Reshaping a nanobody against a Bifidobacterium scardovii surface protein

How does a protein grip a surface that offers so little to hold? Our target was a bacterial surface protein from Bifidobacterium scardovii, possibly a single domain of it. The site lay mostly along strands, where glycines, threonines and valines gave little relief and a few charged side chains competed for water.

Target sequence: MTSVTVTAPNGGAAPTNVQVGKTIGLGAQATWSDEHTSMAEADAWTSKDKGVATVDAKGVVTGVAAGTARINATINGITSPDLSITVSAPAGA

Starting nanobody: QVQLQESGGGLVQAGSSLRLACAATGSISSFYNMGWYRQAPGKQRGMVAIILYDGDAYYADSVKGRFTISRDNAKNTVYLQMNSLKPEDTATYYCHAVPEGDYYYDDNNEDYWGQGTQVTVSS

Here is the predicted structure of the unmutated complex.
Amino acid sequence: MTSVTVTAPNGGAAPTNVQVGKTIGLGAQATWSDEHTSMAEADAWTSKDKGVATVDAKGVVTGVAAGTARINATINGITSPDLSITVSAPAGA
Amino acid sequence: QVQLQESGGGLVQAGSSLRLACAATGSISSFYNMGWYRQAPGKQRGMVAIILYDGDAYYADSVKGRFTISRDNAKNTVYLQMNSLKPEDTATYYCHAVPEGDYYYDDNNEDYWGQGTQVTVSS
């Protein structure tokens, strides 16, 4: 395994927006030395901006406050690039 | 069909405490996250507190240290303990919940709002 990428849960383009109080799901995709890819369960999900958005062990992101959060996944000690997620104010705000 | 019902609002003097409760009714087994929002006349609805299924809680800066959110998952109920109330806390308080579901879907549009409970804090 040579790299990890944050994706949608099914391997497509990751969602990048969530409203405060709502959730979106993320997936982790492993790339291997022969360049094939596979979905994998991440060993860890990290938010660098927990005051803006959180992420649980299953890759479920919760919007906490308006702003931008950087989120990544780790598989077998290999960490993905950060995904930037924009958190917007609640509907009707 | 799921409905959220708030209770515990009222008229109190500044410095008082209130405890809000929100109970879910209908055919739903669990929520992923629950929360409290408030809207004063002429203002936009704002987040007050959010609690996740594992008990982690997040607060608006204006209520940190004064308000505490908690949940009882067996009853599908969320609470807001409001201490040291100020006139600025006067608003309609709304309960919000997101059901537990399949998070491989990026569609999380199913959420529920209560009808609101009035909290009025006089000086």
């Amino acid at each position: 395994m040579t790299s990890v990428t944050v994706t949608a849960p099914n391997g497509g383009a990751a969602p990048t927006n969530v409203q405060v109080g709502k959730t979106i799901g993320l997936g982790a995709q492993a790339t291997w030395s022969d360049e094939h890819t596979s979905m994998a369960e991440a060993d860890a999900w990290t938010s660098k901006d927990k005051g803006v958005a959180t992420v649980d062990a299953k890759g479920v992101v919760t919007g906490v406050a308006a702003g931008t959060a950087r989120i990544n996944a780790t598989i077998n000690g290999i960490t993905s690039p950060d995904l930037s997620i924009t958190v917007s104010a609640p509907a009707g705000a | 069909q799921v409905q959220l019902q708030e209770s515990g609002g009222g008229l109190v003097q500044a410095g008082s405490s209130l405890r809000l409760a929100c109970a879910a009714t209908g055919s739903i087994s669990s929520f992923y996250n629950m929360g409290w929002y408030r809207q004063a006349p002429g203002k936009q609805r704002g987040m007050v507190a959010i609690i996740l299924y594992d008990g982690d809680a997040y607060y608006a800066d204006s209520v940190k240290g004064r308000f505490t959110i908690s949940r009882d998952n067996a009853k599908n109920t969320v609470y807001l303990q409001m201490n040291s109330l100020k006139p600025e806390d006067t608003a309609t308080y709304y309960c919000h919940a997101v059901p537990e579901g399949d998070y491989y879907y990026d569609d999380n549009n199913e959420d529920y709002w209560g009808q609101g409970t009035q909290v009025t804090v006089s000086s």

Every structure and every statement about binding here came from computation rather than measurement. Each variant was built on the best design so far, the current lead, and compared with it. Mutations always refer to the nanobody, numbered sequentially along its chain.

1. We began with Y58S/Y103D. Tyr58 in CDR2 rested on the target's Thr54 and Val64, and Tyr103 in CDR3 on its Val60. The pair was predicted to be strongly deleterious, and no reliable pose emerged. Trading two rings for small polar groups probably removed too much nonpolar contact.

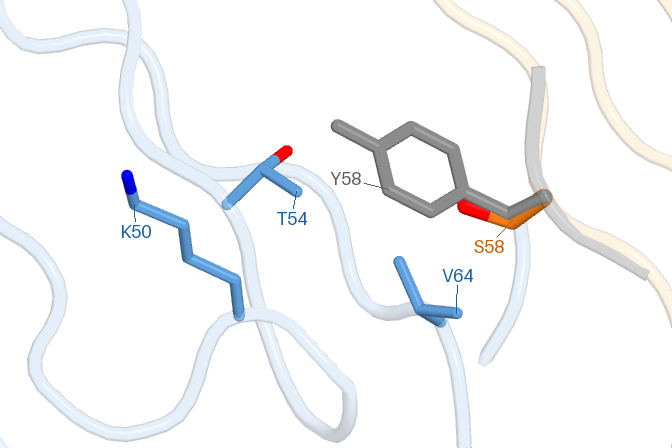
Y58S overlaid on the lead's pose near target Lys50, Thr54 and Val64, with the old side chain gray, the new one orange and target residues blue. Dashes in these pictures mark polar contacts in a single prediction; the text counts only contacts that most of the models share.

2. Y58R/Y105F again changed the tyrosine covering target Thr54 and Val64, along with Tyr105, which only grazed target Pro9. This was predicted to be strongly deleterious, leaving the binding mode uncertain. Arginine may have been unwelcome near the target's Lys50, although it was not tested alone.

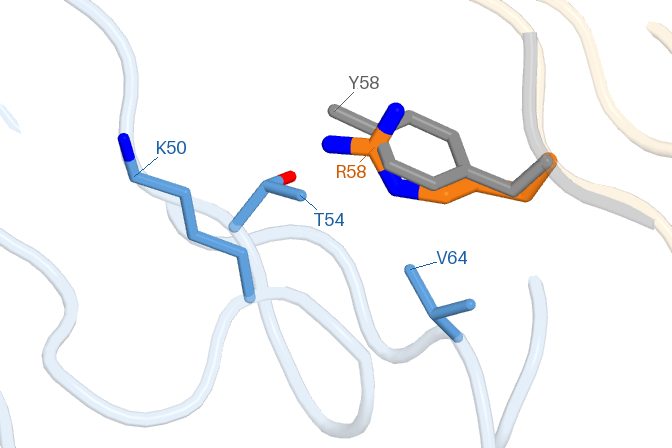
Y58R overlaid on the lead's pose beside target Lys50, Thr54 and Val64.

3. In Y53R/Y103D, the outgoing Tyr53 had hydrogen-bonded to target Asp56, and Tyr103 had covered target Val60. The variant was predicted to be deleterious and could not be placed with confidence. Arginine might have paired with Asp56, but a carboxylate facing valine was plausibly a liability, as in the first variant.

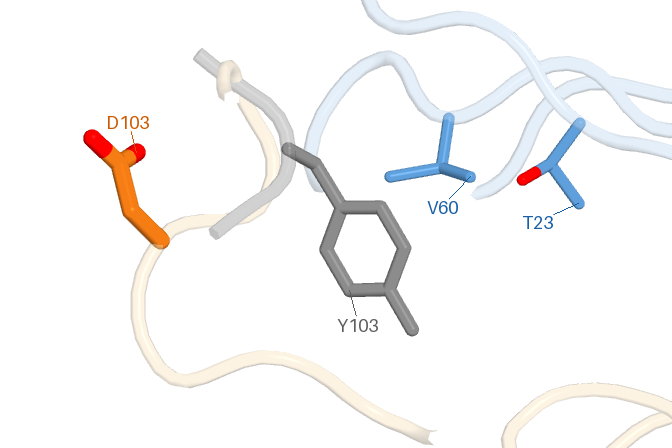
Y103D overlaid on the lead's pose near target Thr23 and Val60.

4. Y103L/Y104H replaced neighboring CDR3 tyrosines that lay against target Val60 and Pro9, respectively. The prediction was neutral, so the lead stayed. Leu103 merely brushed target Thr23, and His104 target Gly25. Apparently neither original contact was essential in this loop.

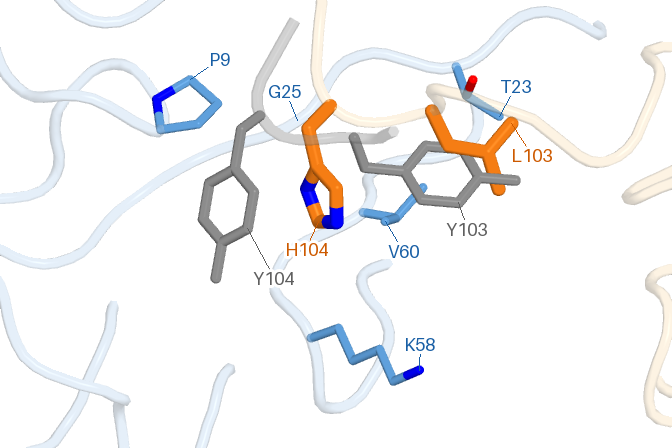
Y103L/Y104H with target Pro9, Thr23, Gly25, Lys58 and Val60.

5. Next came Y32D/N108Y. Tyr32 in CDR1 sat on target Thr23 and Val60 and hydrogen-bonded to Asp56, while Asn108 bonded to the Thr23 backbone. The combination was predicted to be deleterious, with no trustworthy pose. Asp32 may have repelled the target's Asp56 while also giving up the ring's packing.

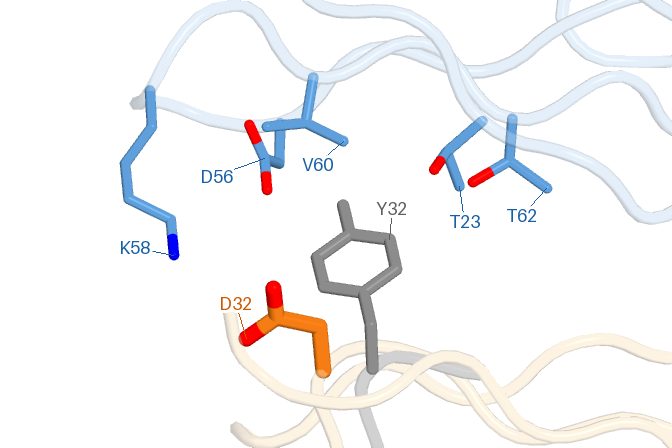
Y32D with target Thr23, Asp56, Lys58, Val60 and Thr62.

6. Y53H/Y103F altered the hydrogen-bond partner of target Asp56 and the ring over target Val60. It was predicted to be neutral and was not kept. His53 scarcely reached Asp56, but Phe103 packed against target Thr23 and Val60 and made a backbone hydrogen bond with Gly25. The nanobody's Asn109 also bonded to the Thr23 backbone, so gains may have offset losses.

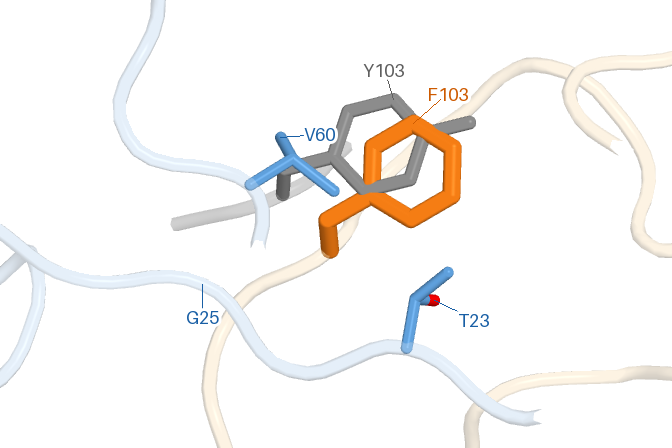
Y103F with target Thr23, Gly25 and Val60.

7. Y103F/N108P changed the same ring over target Val60, together with the asparagine bonded to target Thr23. Again the predicted effect was neutral, and the lead stood. Phe103 kept Val60 and bonded backbone to backbone with target Gly25, whereas Pro108 made no lasting contact. Asn108's hydrogen bond therefore looked dispensable, pointing to Tyr32 as the likelier loss in variant 5.

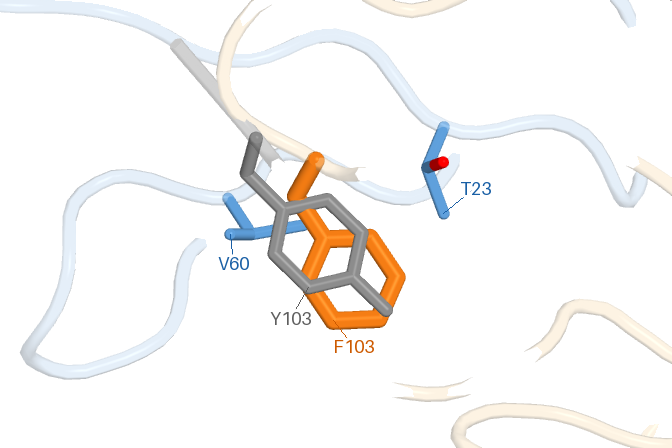
Y103F with target Thr23 and Val60.

8. N33V/L52I involved Asn33 in CDR1, which lightly touched target Gly21, Thr23 and Thr62, and Leu52 in CDR2, which packed on Thr62. The pair was predicted to be strongly beneficial and became the current lead. Ile52 kept Thr62, and Val33 still only skimmed Gly21 and Thr23. Elsewhere, the nanobody's Tyr37 gained a hydrogen bond to the target's Val20 backbone, and its Ile50 settled on Gly21. The two β-branched, nonpolar residues may have seated this face better, though neither could be credited alone.

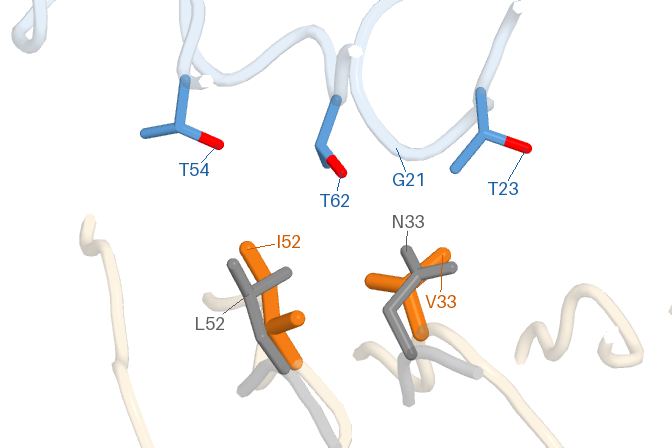
N33V/L52I with target Gly21, Thr23, Thr54 and Thr62.

9. G101Y/Y104S acted on CDR3, where Gly101 had no steady contact and Tyr104 now packed on target Asn10 with a backbone hydrogen bond. This was predicted to be beneficial, and both mutations joined the lead. Ser104 let go, but Tyr101 spread across target Ile24, Gly25 and Val60. The nanobody's Tyr103 gained target Pro9 and a bond to the Leu26 backbone, while its Tyr32 left Val60. A flat ring probably suited the open space over Gly25.

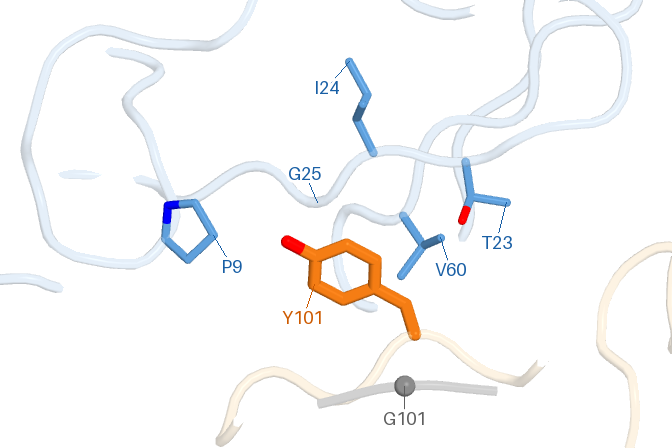
G101Y with target Pro9, Thr23, Ile24, Gly25 and Val60.

10. I52A/D111W replaced the isoleucine on target Thr62 and the CDR3 aspartate that formed a salt bridge with target Lys22. The result was predicted to be strongly deleterious, without a dependable pose. Alanine presumably left a gap, and tryptophan could not replace the charge; either might have been responsible.

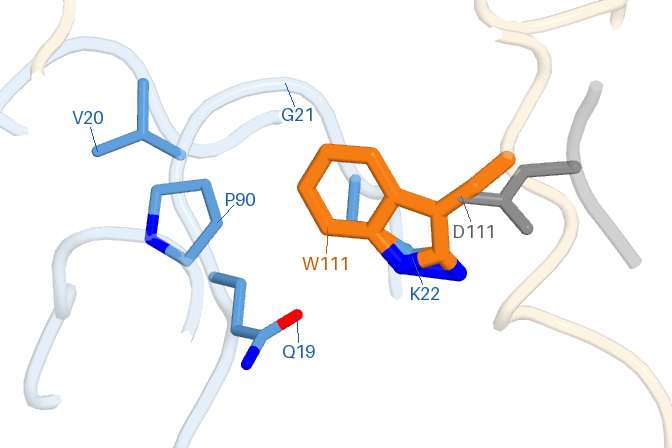
D111W with target Gln19, Val20, Gly21, Lys22 and Pro90.

11. With Y101M/N109S, we came to the ring over target Ile24, Gly25 and Val60, and an asparagine just brushing target Lys22. The changes were predicted to be deleterious. Met101 lay on target Thr23, Ile24 and Gly25 but missed Val60, and Ser109 made no stable contact. The nanobody's Tyr103 lost target Gly25 and its bonds to the Leu26 and Lys58 backbones, suggesting that Tyr101 had helped position it.

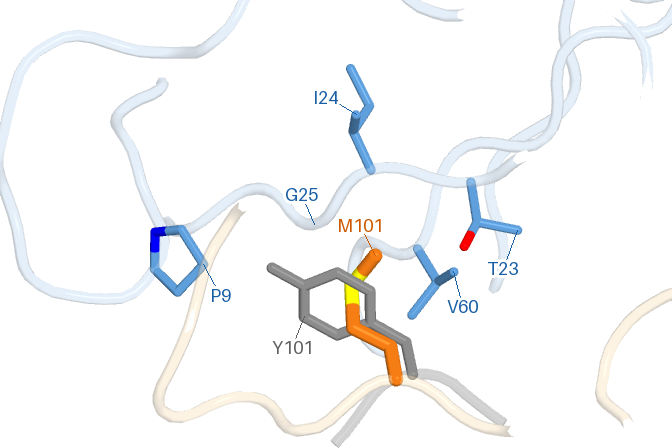
Y101M with target Pro9, Thr23, Ile24, Gly25 and Val60.

12. I52S/Y103W changed the contact with target Thr62 and a tyrosine that by now packed on target Pro9, Gly25 and Val60 and bonded to the backbones of Leu26, Lys58 and Gly59. It was predicted to be strongly deleterious, and the pose became unreliable. Serine, like alanine, was probably too small at position 52, and tryptophan may have fitted poorly at 103.

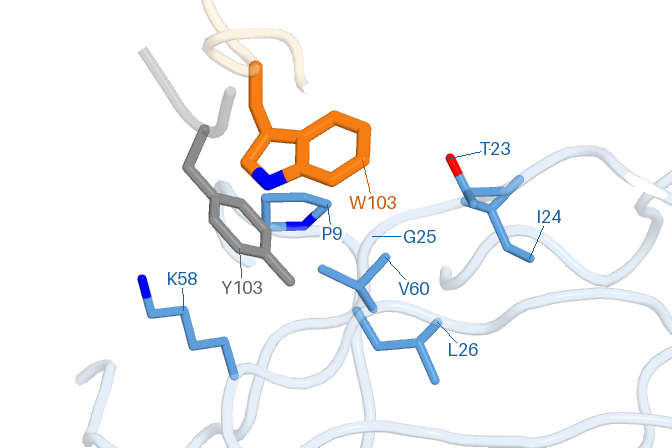
Y103W overlaid on the lead's pose among target Pro9, Thr23, Ile24, Gly25, Leu26, Lys58 and Val60.

13. Y58E/V98P exchanged the tyrosine on target Thr54 and Val64 and a CDR3 valine leaning on target Lys22. Predicted to be strongly deleterious, it gave no convincing complex. Charge of either sign now seemed a poor substitute for the ring at 58, although proline could also have distorted CDR3.

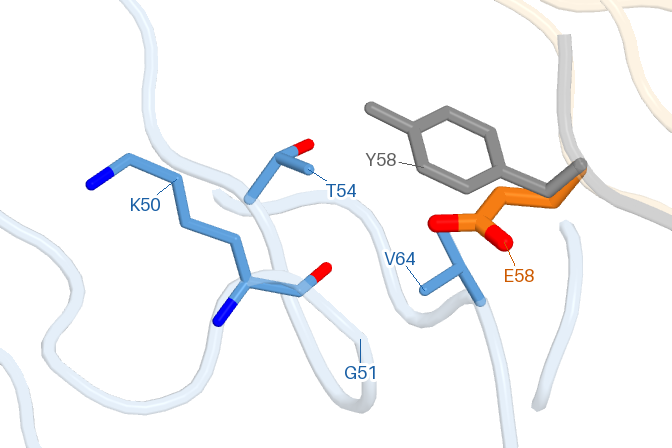
Y58E overlaid on the lead's pose near target Lys50, Gly51, Thr54 and Val64.

14. Y58H/Y101G replaced the tyrosines over target Thr54 and Val64 and over target Ile24, Gly25 and Val60. This variant was predicted to be deleterious. His58 held Val64 but lost Thr54, Gly101 made no steady contact, and the nanobody's Tyr103 lost target Pro9 and its Leu26 bond. The smaller ring at 58 seemed a partial substitute, while position 101 again appeared to support its neighbor.

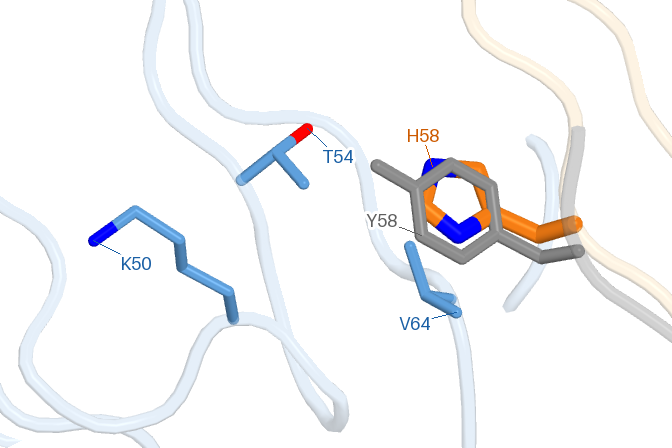
Y58H with target Lys50, Thr54 and Val64.

15. In V98E/D111E, both original residues packed on target Lys22, with Asp111 supplying the salt bridge. The pair was predicted to be strongly deleterious. Yet both glutamates formed salt bridges with Lys22, and Glu98 also hydrogen-bonded to target Thr23. The nanobody's Val33 lost target Gly21, and its Tyr103 lost bonds to Leu26 and Gly59. Crowding two carboxylates together and stripping away their water may have cost more than the new bonds returned.

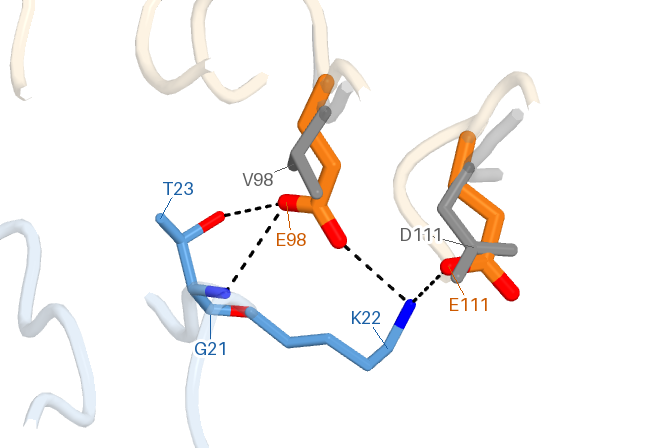
V98E/D111E with target Gly21, Lys22 and Thr23.

16. Y101W/Y103L changed both tyrosines around target Gly25 and Val60, including the one bonded to the target backbone. It was predicted to be strongly deleterious. Trp101 shifted onto target Pro9 and Gly25, while Leu103 packed on target Lys58 and Val60 without hydrogen bonds. Leucine had been tolerated in variant 4, but the remodelled loop probably depended more on Tyr103.

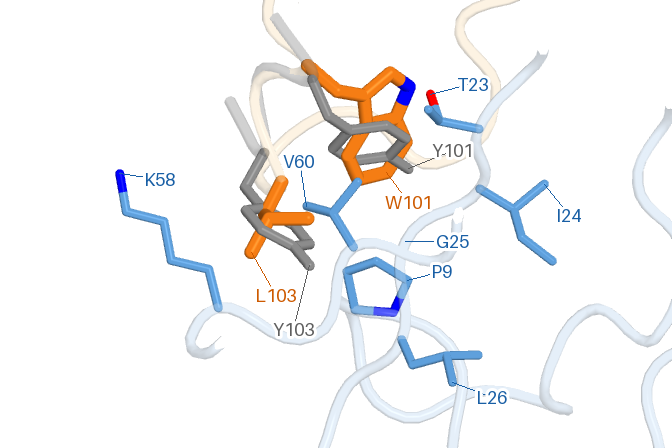
Y101W/Y103L with target Pro9, Thr23, Ile24, Gly25, Leu26, Lys58 and Val60.

The best design was therefore variant 9, carrying N33V/L52I/G101Y/Y104S. It had a confidently modelled interface and was predicted to bind far better than the starting nanobody.

Final nanobody: QVQLQESGGGLVQAGSSLRLACAATGSISSFYVMGWYRQAPGKQRGMVAIIIYDGDAYYADSVKGRFTISRDNAKNTVYLQMNSLKPEDTATYYCHAVPEYDYSYDDNNEDYWGQGTQVTVSS

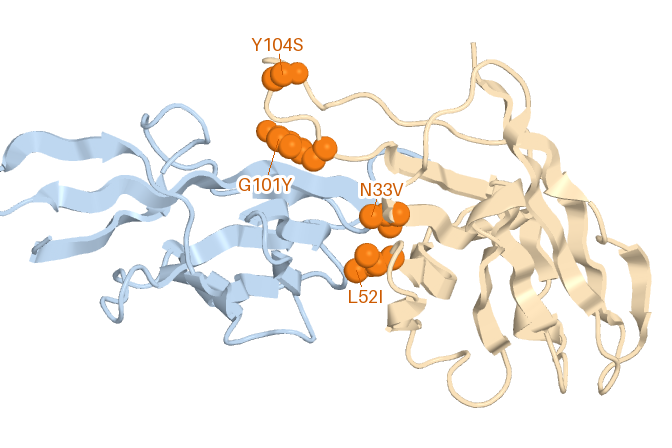
The final complex, with the target pale blue, the nanobody pale orange and side chains that differ from the start as orange spheres.

So what did this target want? The predictions favored branched, nonpolar side chains at nanobody positions 33 and 52, over target Gly21 and Thr62, supported by Tyr37, Met47 and Ile50 around target Val20 and Gly21. They favored tyrosines at 32 against target Thr23 and Asp56, at 58 over Thr54 and Val64, and at 101 and 103 around Gly25 and Val60, with Tyr103 bonding to the backbone. At target Lys22, they favored a single carboxylate, Asp111, accompanied by Val98.

They disfavored small residues at 52, charge at 58, aspartate at 32 or 103, a second acid beside target Lys22, and replacement of the paired CDR3 tyrosines once established. Since mutations always came in pairs, these preferences remained inferences about individual positions.